Side-chain swaps in an antibody Fv against an Alloalcanivorax TonB domain

An asparagine on a helix sat at the centre of this site, touched by all three heavy-chain CDR loops of the starting antibody Fv. The target was a TonB C-terminal domain-containing protein from Alloalcanivorax. All structures and outcomes here are computed predictions, not bench measurements.

Target: MLSQTGTAQQNVPSHWASYARLVSNQFQAWLSDDSQPDGERLLNWVGAGFAPPSIVVRVWIAADGRIQKIESESLGDPVMDDTLQQVLSARPLAEPPPRDMRQPLILRLGLEALDEPAGEQD

Starting Fv: VH: EVKLVESGGGLVKPGGSLKLSCAASGFSFTDYLMSWVRQTPEKRLEWVVSIDMRGTITYLDSVKGRFTVSRDNARNILYLQMTSLRSEDTAMYFCARVLFSYSRTRQPKYVWGAGTSVTVSS VL: DVLMTQTPLSLPVSLGDQASISCRSSQTLLNSRGNYEFDWFLQKPGQSPKLLIYKASNRASGVPDRFSGSGSGTDFTLKISRVEAEDLGVYYCFQGVQPPFTFGGGTKLEIK

Here is the predicted structure of the unmutated complex.
Amino acid sequence: MLSQTGTAQQNVPSHWASYARLVSNQFQAWLSDDSQPDGERLLNWVGAGFAPPSIVVRVWIAADGRIQKIESESLGDPVMDDTLQQVLSARPLAEPPPRDMRQPLILRLGLEALDEPAGEQD
Amino acid sequence: EVKLVESGGGLVKPGGSLKLSCAASGFSFTDYLMSWVRQTPEKRLEWVVSIDMRGTITYLDSVKGRFTVSRDNARNILYLQMTSLRSEDTAMYFCARVLFSYSRTRQPKYVWGAGTSVTVSS
Amino acid sequence: DVLMTQTPLSLPVSLGDQASISCRSSQTLLNSRGNYEFDWFLQKPGQSPKLLIYKASNRASGVPDRFSGSGSGTDFTLKISRVEAEDLGVYYCFQGVQPPFTFGGGTKLEIK
């Protein structure tokens, strides 16, 4: 009798992990974009402590890099959840997914990093 | 340009009433914590009332039951209805906007108006 | 309500001196996200208060590096390494953790 009682250590190909990091970085950049009024609304909600420190996001990505579908854990408000959908779905990703990559891509999107002080950036 | 302009201050006798207005421009009014802050002649600063993004209102204890904050989202105006005014309410009244995610958006954490003066004297 | 006790109330200095201002809160200012919602303001005559330090130790945009904030829990300090004429005015500490938000009583930095 085989028993599985915990989560197996993920041993994904390195190019899947690299793509996941690319997507996560692009999402963080889109949420931080000053030209996106919806992003500021989300950041202010998170900064006020109304949202969990991270959320799980499931992303379906087309062969050309367009986002087909996003499912996410709640930010604690239906309007904020819809805003998150709109911000993350507005633009295509910089690169298409690896052809062999399993979908949906599952990310833990850290929201605490969005609230950290700006560095020595202009 | 983000801008807050207060009006409606004046001289009033104890027990009287005044309604202050704060006209906001350059931002989405309901996406921020909005507040009335007053400065007494002795230069003490008091956070009189706040209304957060969830709509939760908190009053300074000494004004509770006498002051009412409200807002007109269509006209982007914050109001402070003051009744049963006392000499202790004499102050410069500032309207303020608070951004919790200041470090990420590079917008000012606080935006202040220039204030409107209220004098309660017999 | 969170009581903010600021000392000293008046701080006479000569230009070029180091200045130190203390603020103590009646309870911890650590928010649910692990940050101190503790700010320092400077108010110059005829002006609205201006943010100097946010979250205890971070300088706001445009604030010179001669200003520094430190502290944790309930005890916070603002230091000015070399006071200049433009630094004169009234300094306030502020907590934004628990409504109603509260200010310290102010410290007037003035020429000796």

Numbering runs sequentially along each chain, not by an antibody scheme. Each step was made on, and compared with, the best design so far, called the reference.

Step 1. Heavy-chain Leu99Val/Gln107Glu came with light-chain Asn35Tyr/Gly96Leu. In CDR-H3, Leu99 had rested against target Asn44 and Gln107 had grazed target Glu40. Light-chain Asn35 had brushed target Asp115, while Gly96 had no steady partner. Computed binding went up, making this the reference. The pose shifted, with heavy-chain Val99 meeting both Glu40 and Asn44 and the other new residues making no steady contact. Heavy-chain Tyr102 gained target Leu43 and Leu114, and heavy-chain Lys109 formed a salt bridge with Glu40, although light-chain Arg33 lost its bridge to Asp115. Valine may have seated the loop better, but this step could not separate the swaps.

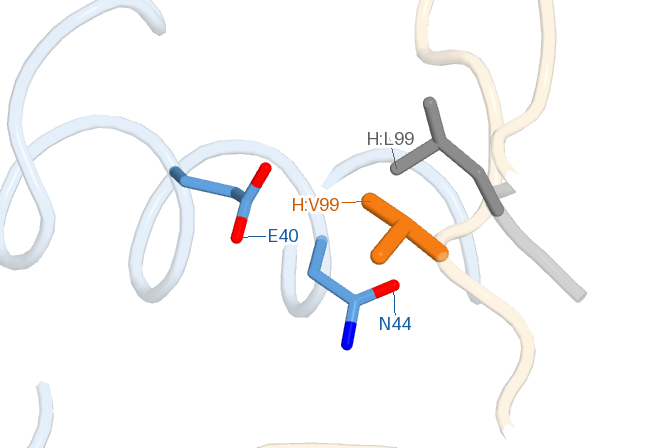
Heavy-chain Leu99Val, with the old side chain gray, the new one orange, and target Glu40 and Asn44 blue. Only one of the repeated predictions is pictured each time, with dashes for its possible hydrogen bonds; a bond that most other predictions lack is treated as absent in the text.

Step 2. Light-chain Ser32Asp replaced a CDR-L1 serine that had no lasting contact with the target. The variant scored below the reference and was dropped. Aspartate found no partner either, so the contacts leave the decline unexplained.

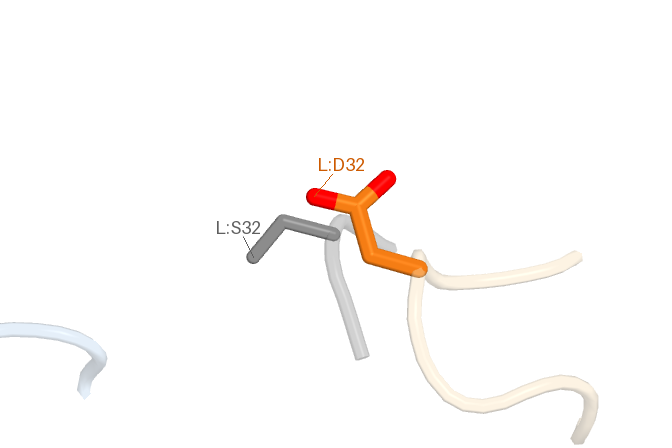
Light-chain Ser32Asp, with no target residue close enough to draw.

Step 3. Heavy-chain Arg106Ser removed a CDR-H3 arginine that had hydrogen-bonded to the backbone of target Ser32 and formed a salt bridge with target Asp34. Computed binding rose, and the swap was kept. Serine made no steady contact, so no new interaction accounts for the gain. Possibly, holding a long, flexible arginine in place cost more than its bonds returned.

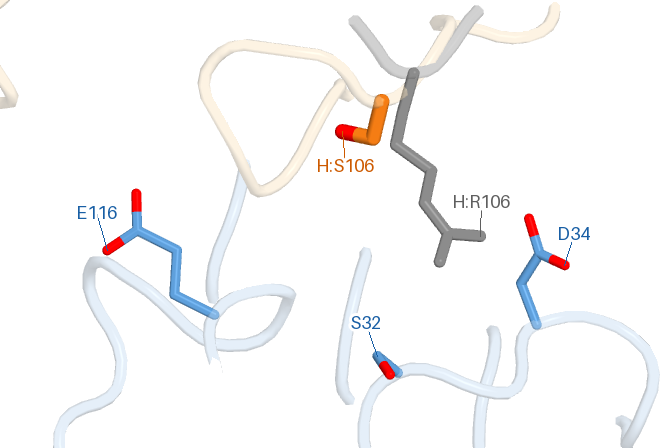
Heavy-chain Arg106Ser near target Ser32, Asp34 and Glu116.

Step 4. Light-chain Val97Leu lengthened a CDR-L3 side chain with no regular target partner. The result was about level with the reference, so valine stayed. Leucine also made no steady contact, and light-chain Arg33 lost its hydrogen bond to the backbone of target Val46 at no evident cost.

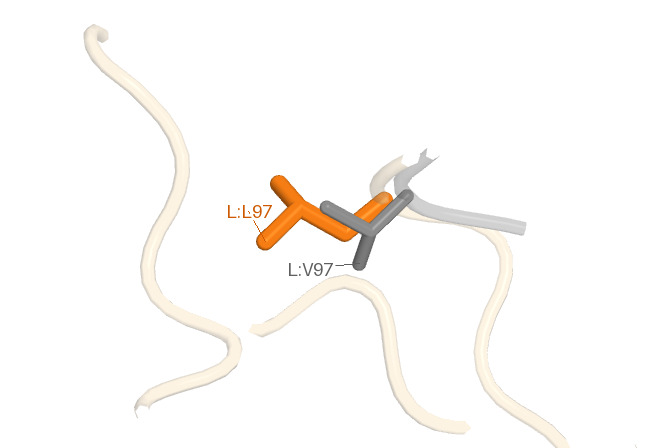
Light-chain Val97Leu, with no target residue in drawing range.

Step 5. Heavy-chain Met53Val/Arg54Lys/Tyr102Leu/Thr105Ser altered two loops. In CDR-H2, Met53 and Arg54 had lain against target Trp45 and Phe50, with the methionine also reaching Asn44 and the arginine bonding to the Phe50 backbone. In CDR-H3, Tyr102 had touched target Leu43, Leu114 and Asp115, and Thr105 had hydrogen-bonded to Asp115. Computed binding fell sharply, and the set was discarded. The Fv could no longer be placed with confidence. Poorer coverage of the target's aromatic pair is one possible cause, but no single swap can be blamed.

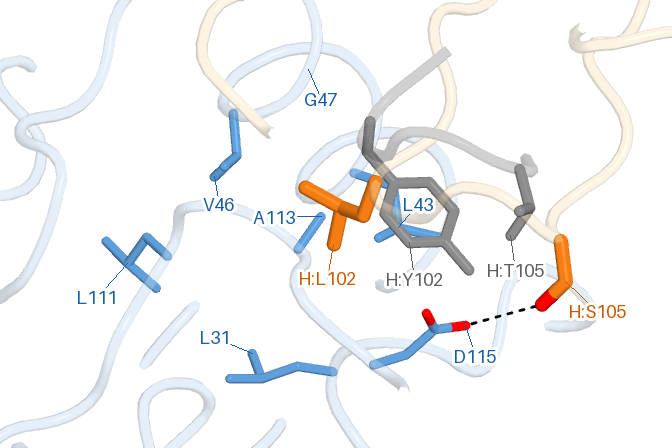
Heavy-chain Tyr102Leu/Thr105Ser among target residues including Leu43, Val46, Gly47 and Asp115.

Step 6. Heavy-chain Phe100Ser changed a CDR-H3 residue that had covered target Gly47 and Ala48 and made a backbone hydrogen bond to target Asn44. It scored far below the reference, which stood. No reliable pose emerged. Glycine and alanine leave an open patch on a helix, which a broad ring can probably cover and a small polar serine cannot.

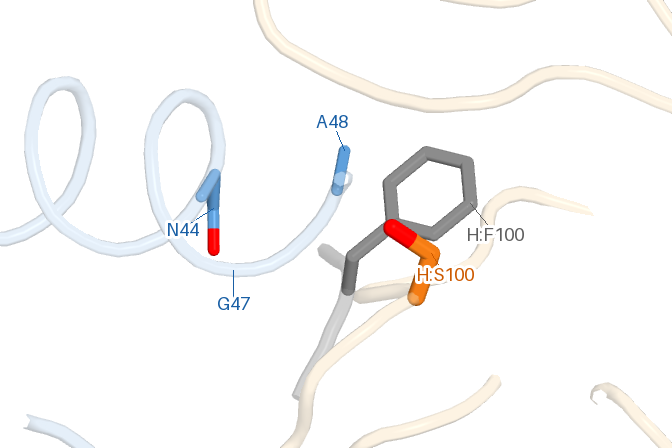
Heavy-chain Phe100Ser beside target Asn44, Gly47 and Ala48.

Step 7. Light-chain Ser32Asp was tried again, now alongside heavy-chain Ser106, and the light-chain serine still had no steady partner. This time computed binding hardly moved, and the swap was not kept. Aspartate again made no lasting contact, while neighbouring Arg33 lost a hydrogen bond to the backbone of target Glu112. The earlier penalty may have depended on the background, but neither attempt favored the acid.

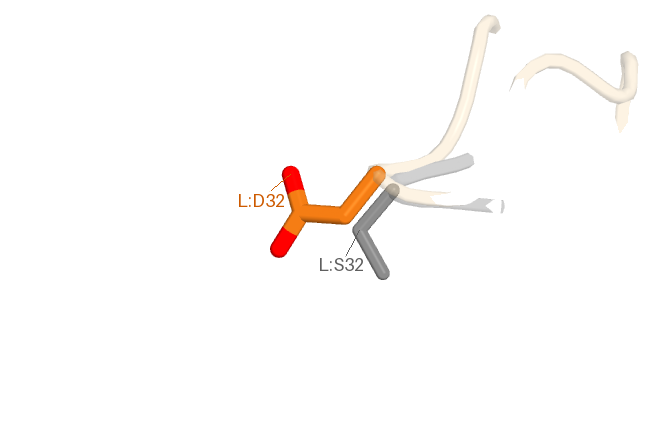
Light-chain Ser32Asp, with no target residue near enough to show.

Step 8. Heavy-chain Phe29Ile replaced a CDR-H1 ring that had no consistent contact with the target. This design scored above the reference and took its place. Isoleucine made no steady contact itself, but heavy-chain Tyr32 now leaned on target Asn44. Position 29 usually points into the antibody and supports the loop, so the benefit was plausibly indirect.

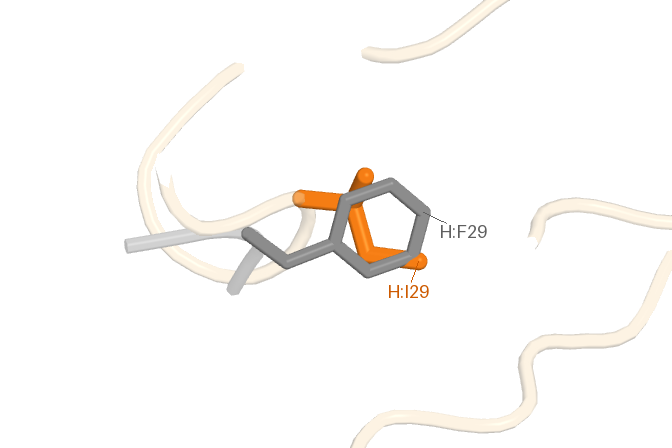
Heavy-chain Phe29Ile, with the target too distant to draw.

Step 9. Heavy-chain Tyr102Phe took the hydroxyl off a ring that had rested on target Leu43 and Asp115. Computed binding was essentially unchanged, and tyrosine stayed. Phenylalanine kept both contacts and added target Ser32, suggesting that the hydroxyl was dispensable.

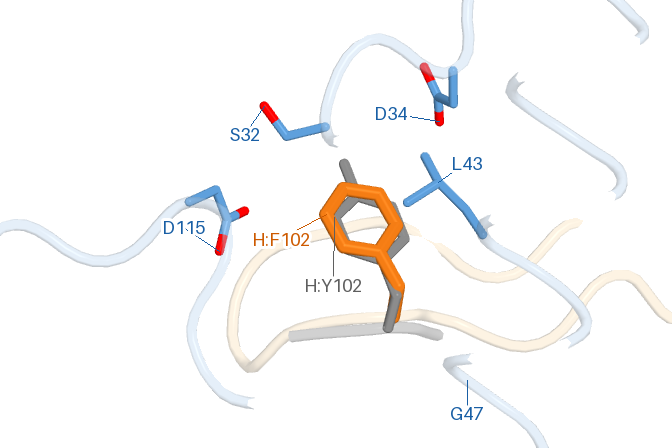
Heavy-chain Tyr102Phe with target Ser32, Asp34, Leu43, Gly47 and Asp115.

Step 10. Heavy-chain Thr105Ser removed a methyl group from a residue that by now only skimmed target Asp115. The variant roughly tied with the reference and was not adopted. Serine made the same glancing contact, so the methyl apparently did little. That makes this swap an unlikely sole cause of the fall in step 5.

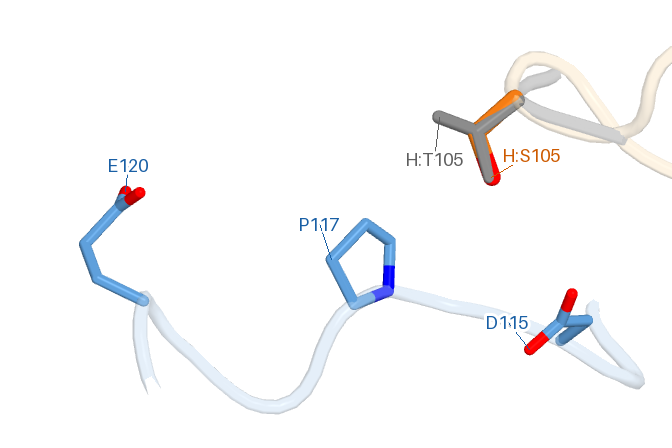
Heavy-chain Thr105Ser near target Asp115, Pro117 and Glu120.

Step 11. Heavy-chain Tyr102Gly deleted the whole side chain that had met target Leu43 and Asp115. Computed binding went down, so tyrosine remained. Glycine only grazed target Leu43, Val46 and Gly47. Read with step 9, this points to the ring's packing surface as the useful part, although glycine may also have loosened the loop.

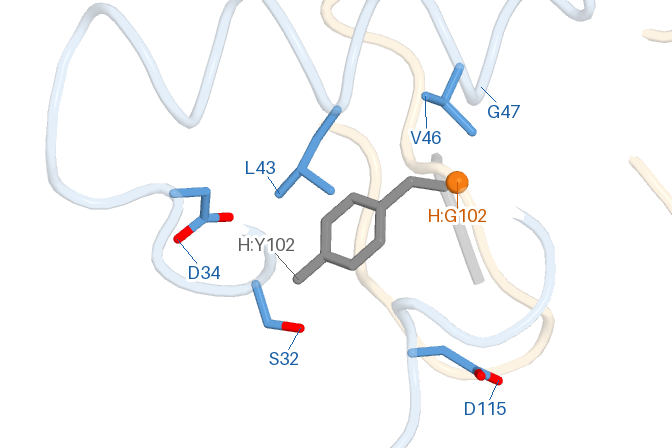
Heavy-chain Tyr102Gly among target residues including Leu43, Val46, Gly47 and Asp115.

Step 12. Heavy-chain Phe100Gln put a polar amide in place of the ring over target Gly47 and Ala48. It scored far below the reference and was set aside. Glutamine kept only Ala48, and the backbone hydrogen bond to target Asn44 disappeared. Heavy-chain Tyr32 and Val99 also lost their packing against target Glu40, and Lys109 its salt bridge there. Since serine fared badly too, the ring probably helped anchor the surrounding interface.

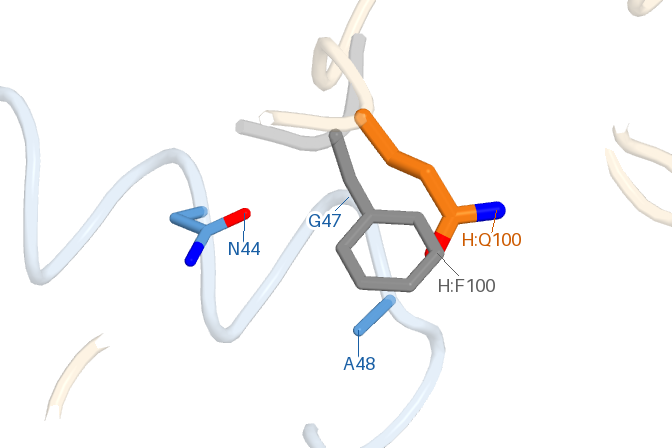
Heavy-chain Phe100Gln beside target Asn44, Gly47 and Ala48.

Step 13. Heavy-chain Ser101His enlarged a CDR-H3 residue that had lightly touched target Gly47. A steep drop in computed binding left the reference in place. Histidine made the same faint contact, but others rearranged. Heavy-chain Tyr32 came off target Asn44, heavy-chain Val99 came off Glu40, and heavy-chain Ser103 traded its hydrogen bond to Asp115 for packing. New bonds from heavy-chain Tyr102 to target Asp34 and light-chain Arg33 to Asp115 evidently did not compensate. The added bulk may have distorted the loop.

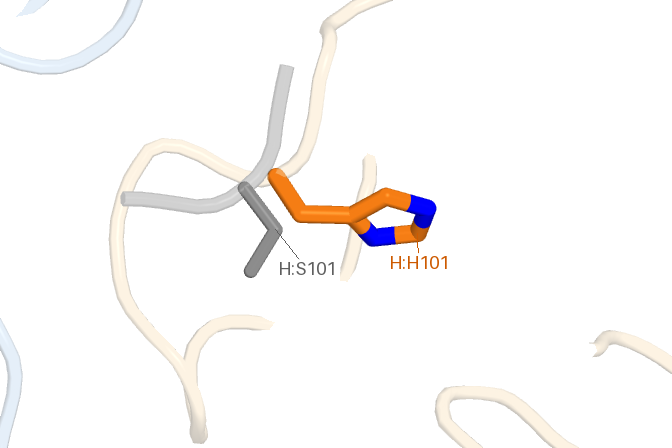
Heavy-chain Ser101His, with no target residue close enough to include.

Step 14. Heavy-chain Met53Gly/Arg97Asp/Tyr102Thr/Ser103Leu spanned CDR-H2 and CDR-H3. Met53 had contacted target Asn44, Trp45 and Phe50, and Arg97 had brushed target Glu40. Tyr102 had rested on target Leu43 and Asp115, with Ser103 hydrogen-bonded to the latter. The design landed far below the reference and was discarded. It gave no trustworthy pose. Lost hydrophobic surface, a lost hydrogen bond and a new acid near Glu40 are all plausible causes, none of them isolated here.

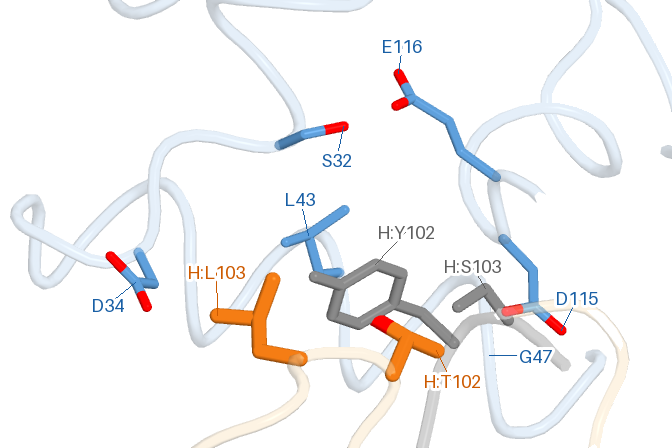
Heavy-chain Tyr102Thr/Ser103Leu among target residues including Asp34, Leu43, Asp115 and Glu116.

Step 15. Heavy-chain Val99Gly removed the side chain that had nestled against target Glu40 and Asn44. Computed binding went far down, and valine was retained. Glycine had no steady contact, and the pose moved. Heavy-chain Arg54 lost its bond to the target Phe50 backbone, and heavy-chain Lys109 its salt bridge to Glu40. Some bulk here seems necessary to position the Fv on the helix.

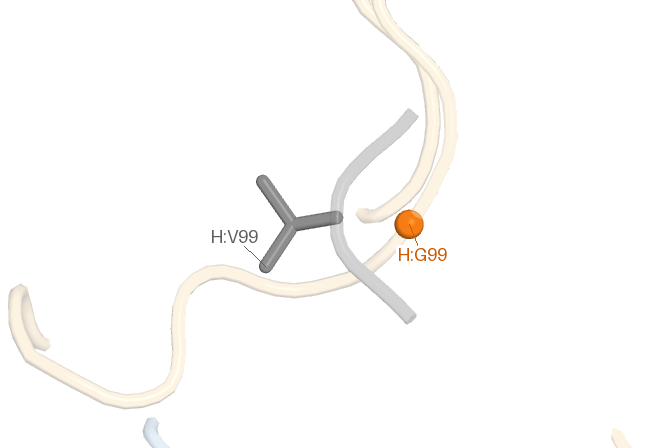
Heavy-chain Val99Gly, with the old binder laid onto the new pose and no target residue close enough to draw.

Step 16. Heavy-chain Val99Leu restored the starting residue where valine had touched target Glu40 and Asn44. The reversion scored far below the reference and was not kept. Leucine reached only Asn44, and the pose shifted. Heavy-chain Ser101 gained target Leu43 and the Asn44 backbone, while heavy-chain Tyr32, Arg54 and Tyr102 lost contacts with Asn44, the Phe50 backbone and Leu43, respectively. Glycine was apparently too small and leucine too long, which supports a role for valine in step 1.

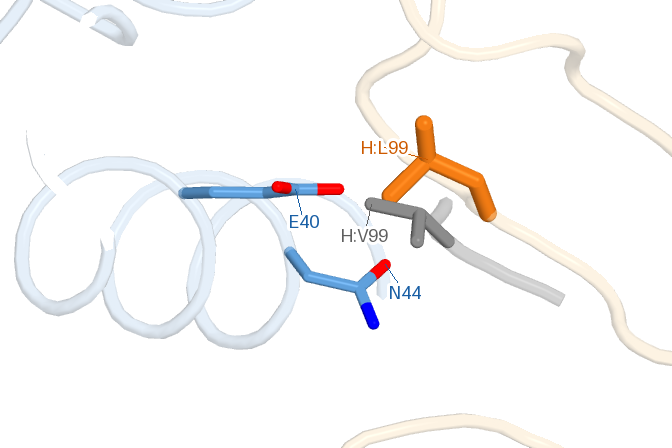
Heavy-chain Val99Leu beside target Glu40 and Asn44.

The best design was the one from step 8, carrying heavy-chain Phe29Ile/Leu99Val/Arg106Ser/Gln107Glu and light-chain Asn35Tyr/Gly96Leu. It scored far above the start, with moderate confidence in its predicted interface.

Final Fv: VH: EVKLVESGGGLVKPGGSLKLSCAASGFSITDYLMSWVRQTPEKRLEWVVSIDMRGTITYLDSVKGRFTVSRDNARNILYLQMTSLRSEDTAMYFCARVVFSYSRTSEPKYVWGAGTSVTVSS VL: DVLMTQTPLSLPVSLGDQASISCRSSQTLLNSRGYYEFDWFLQKPGQSPKLLIYKASNRASGVPDRFSGSGSGTDFTLKISRVEAEDLGVYYCFQLVQPPFTFGGGTKLEIK

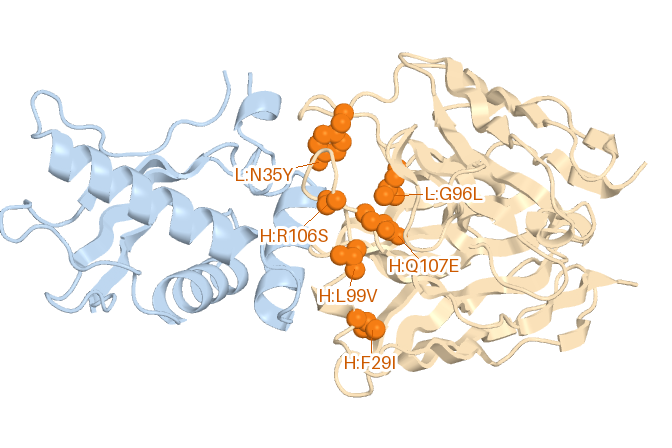
The final complex, with the target pale blue, the binder pale orange and side chains that differ from the start as orange spheres.

Overall, the predictions favored a close fit of CDR-H3 to the target helix around Asn44. On the heavy chain, that meant a compact valine at 99 against target Glu40 and Asn44, phenylalanine at 100 over Gly47 and Ala48, a small serine at 101, and tyrosine or phenylalanine at 102 against Leu43. Long side chains at heavy-chain 53 and 54 covered target Trp45 and Phe50, though they were only varied in combinations.

Around this core, heavy-chain Asp31 paired with target Arg41, heavy-chain Lys109 with Asp34 and Glu40, and heavy-chain Arg104 with Glu116, but none of these salt bridges was tested directly. Heavy-chain Ile29 and Ser106 were preferred despite making no steady contact. The predictions argued against shrinking or lengthening heavy-chain Val99, making 100 polar, adding bulk at 101 or removing the ring at 102, and they gave no reason to put an acid at light-chain 32.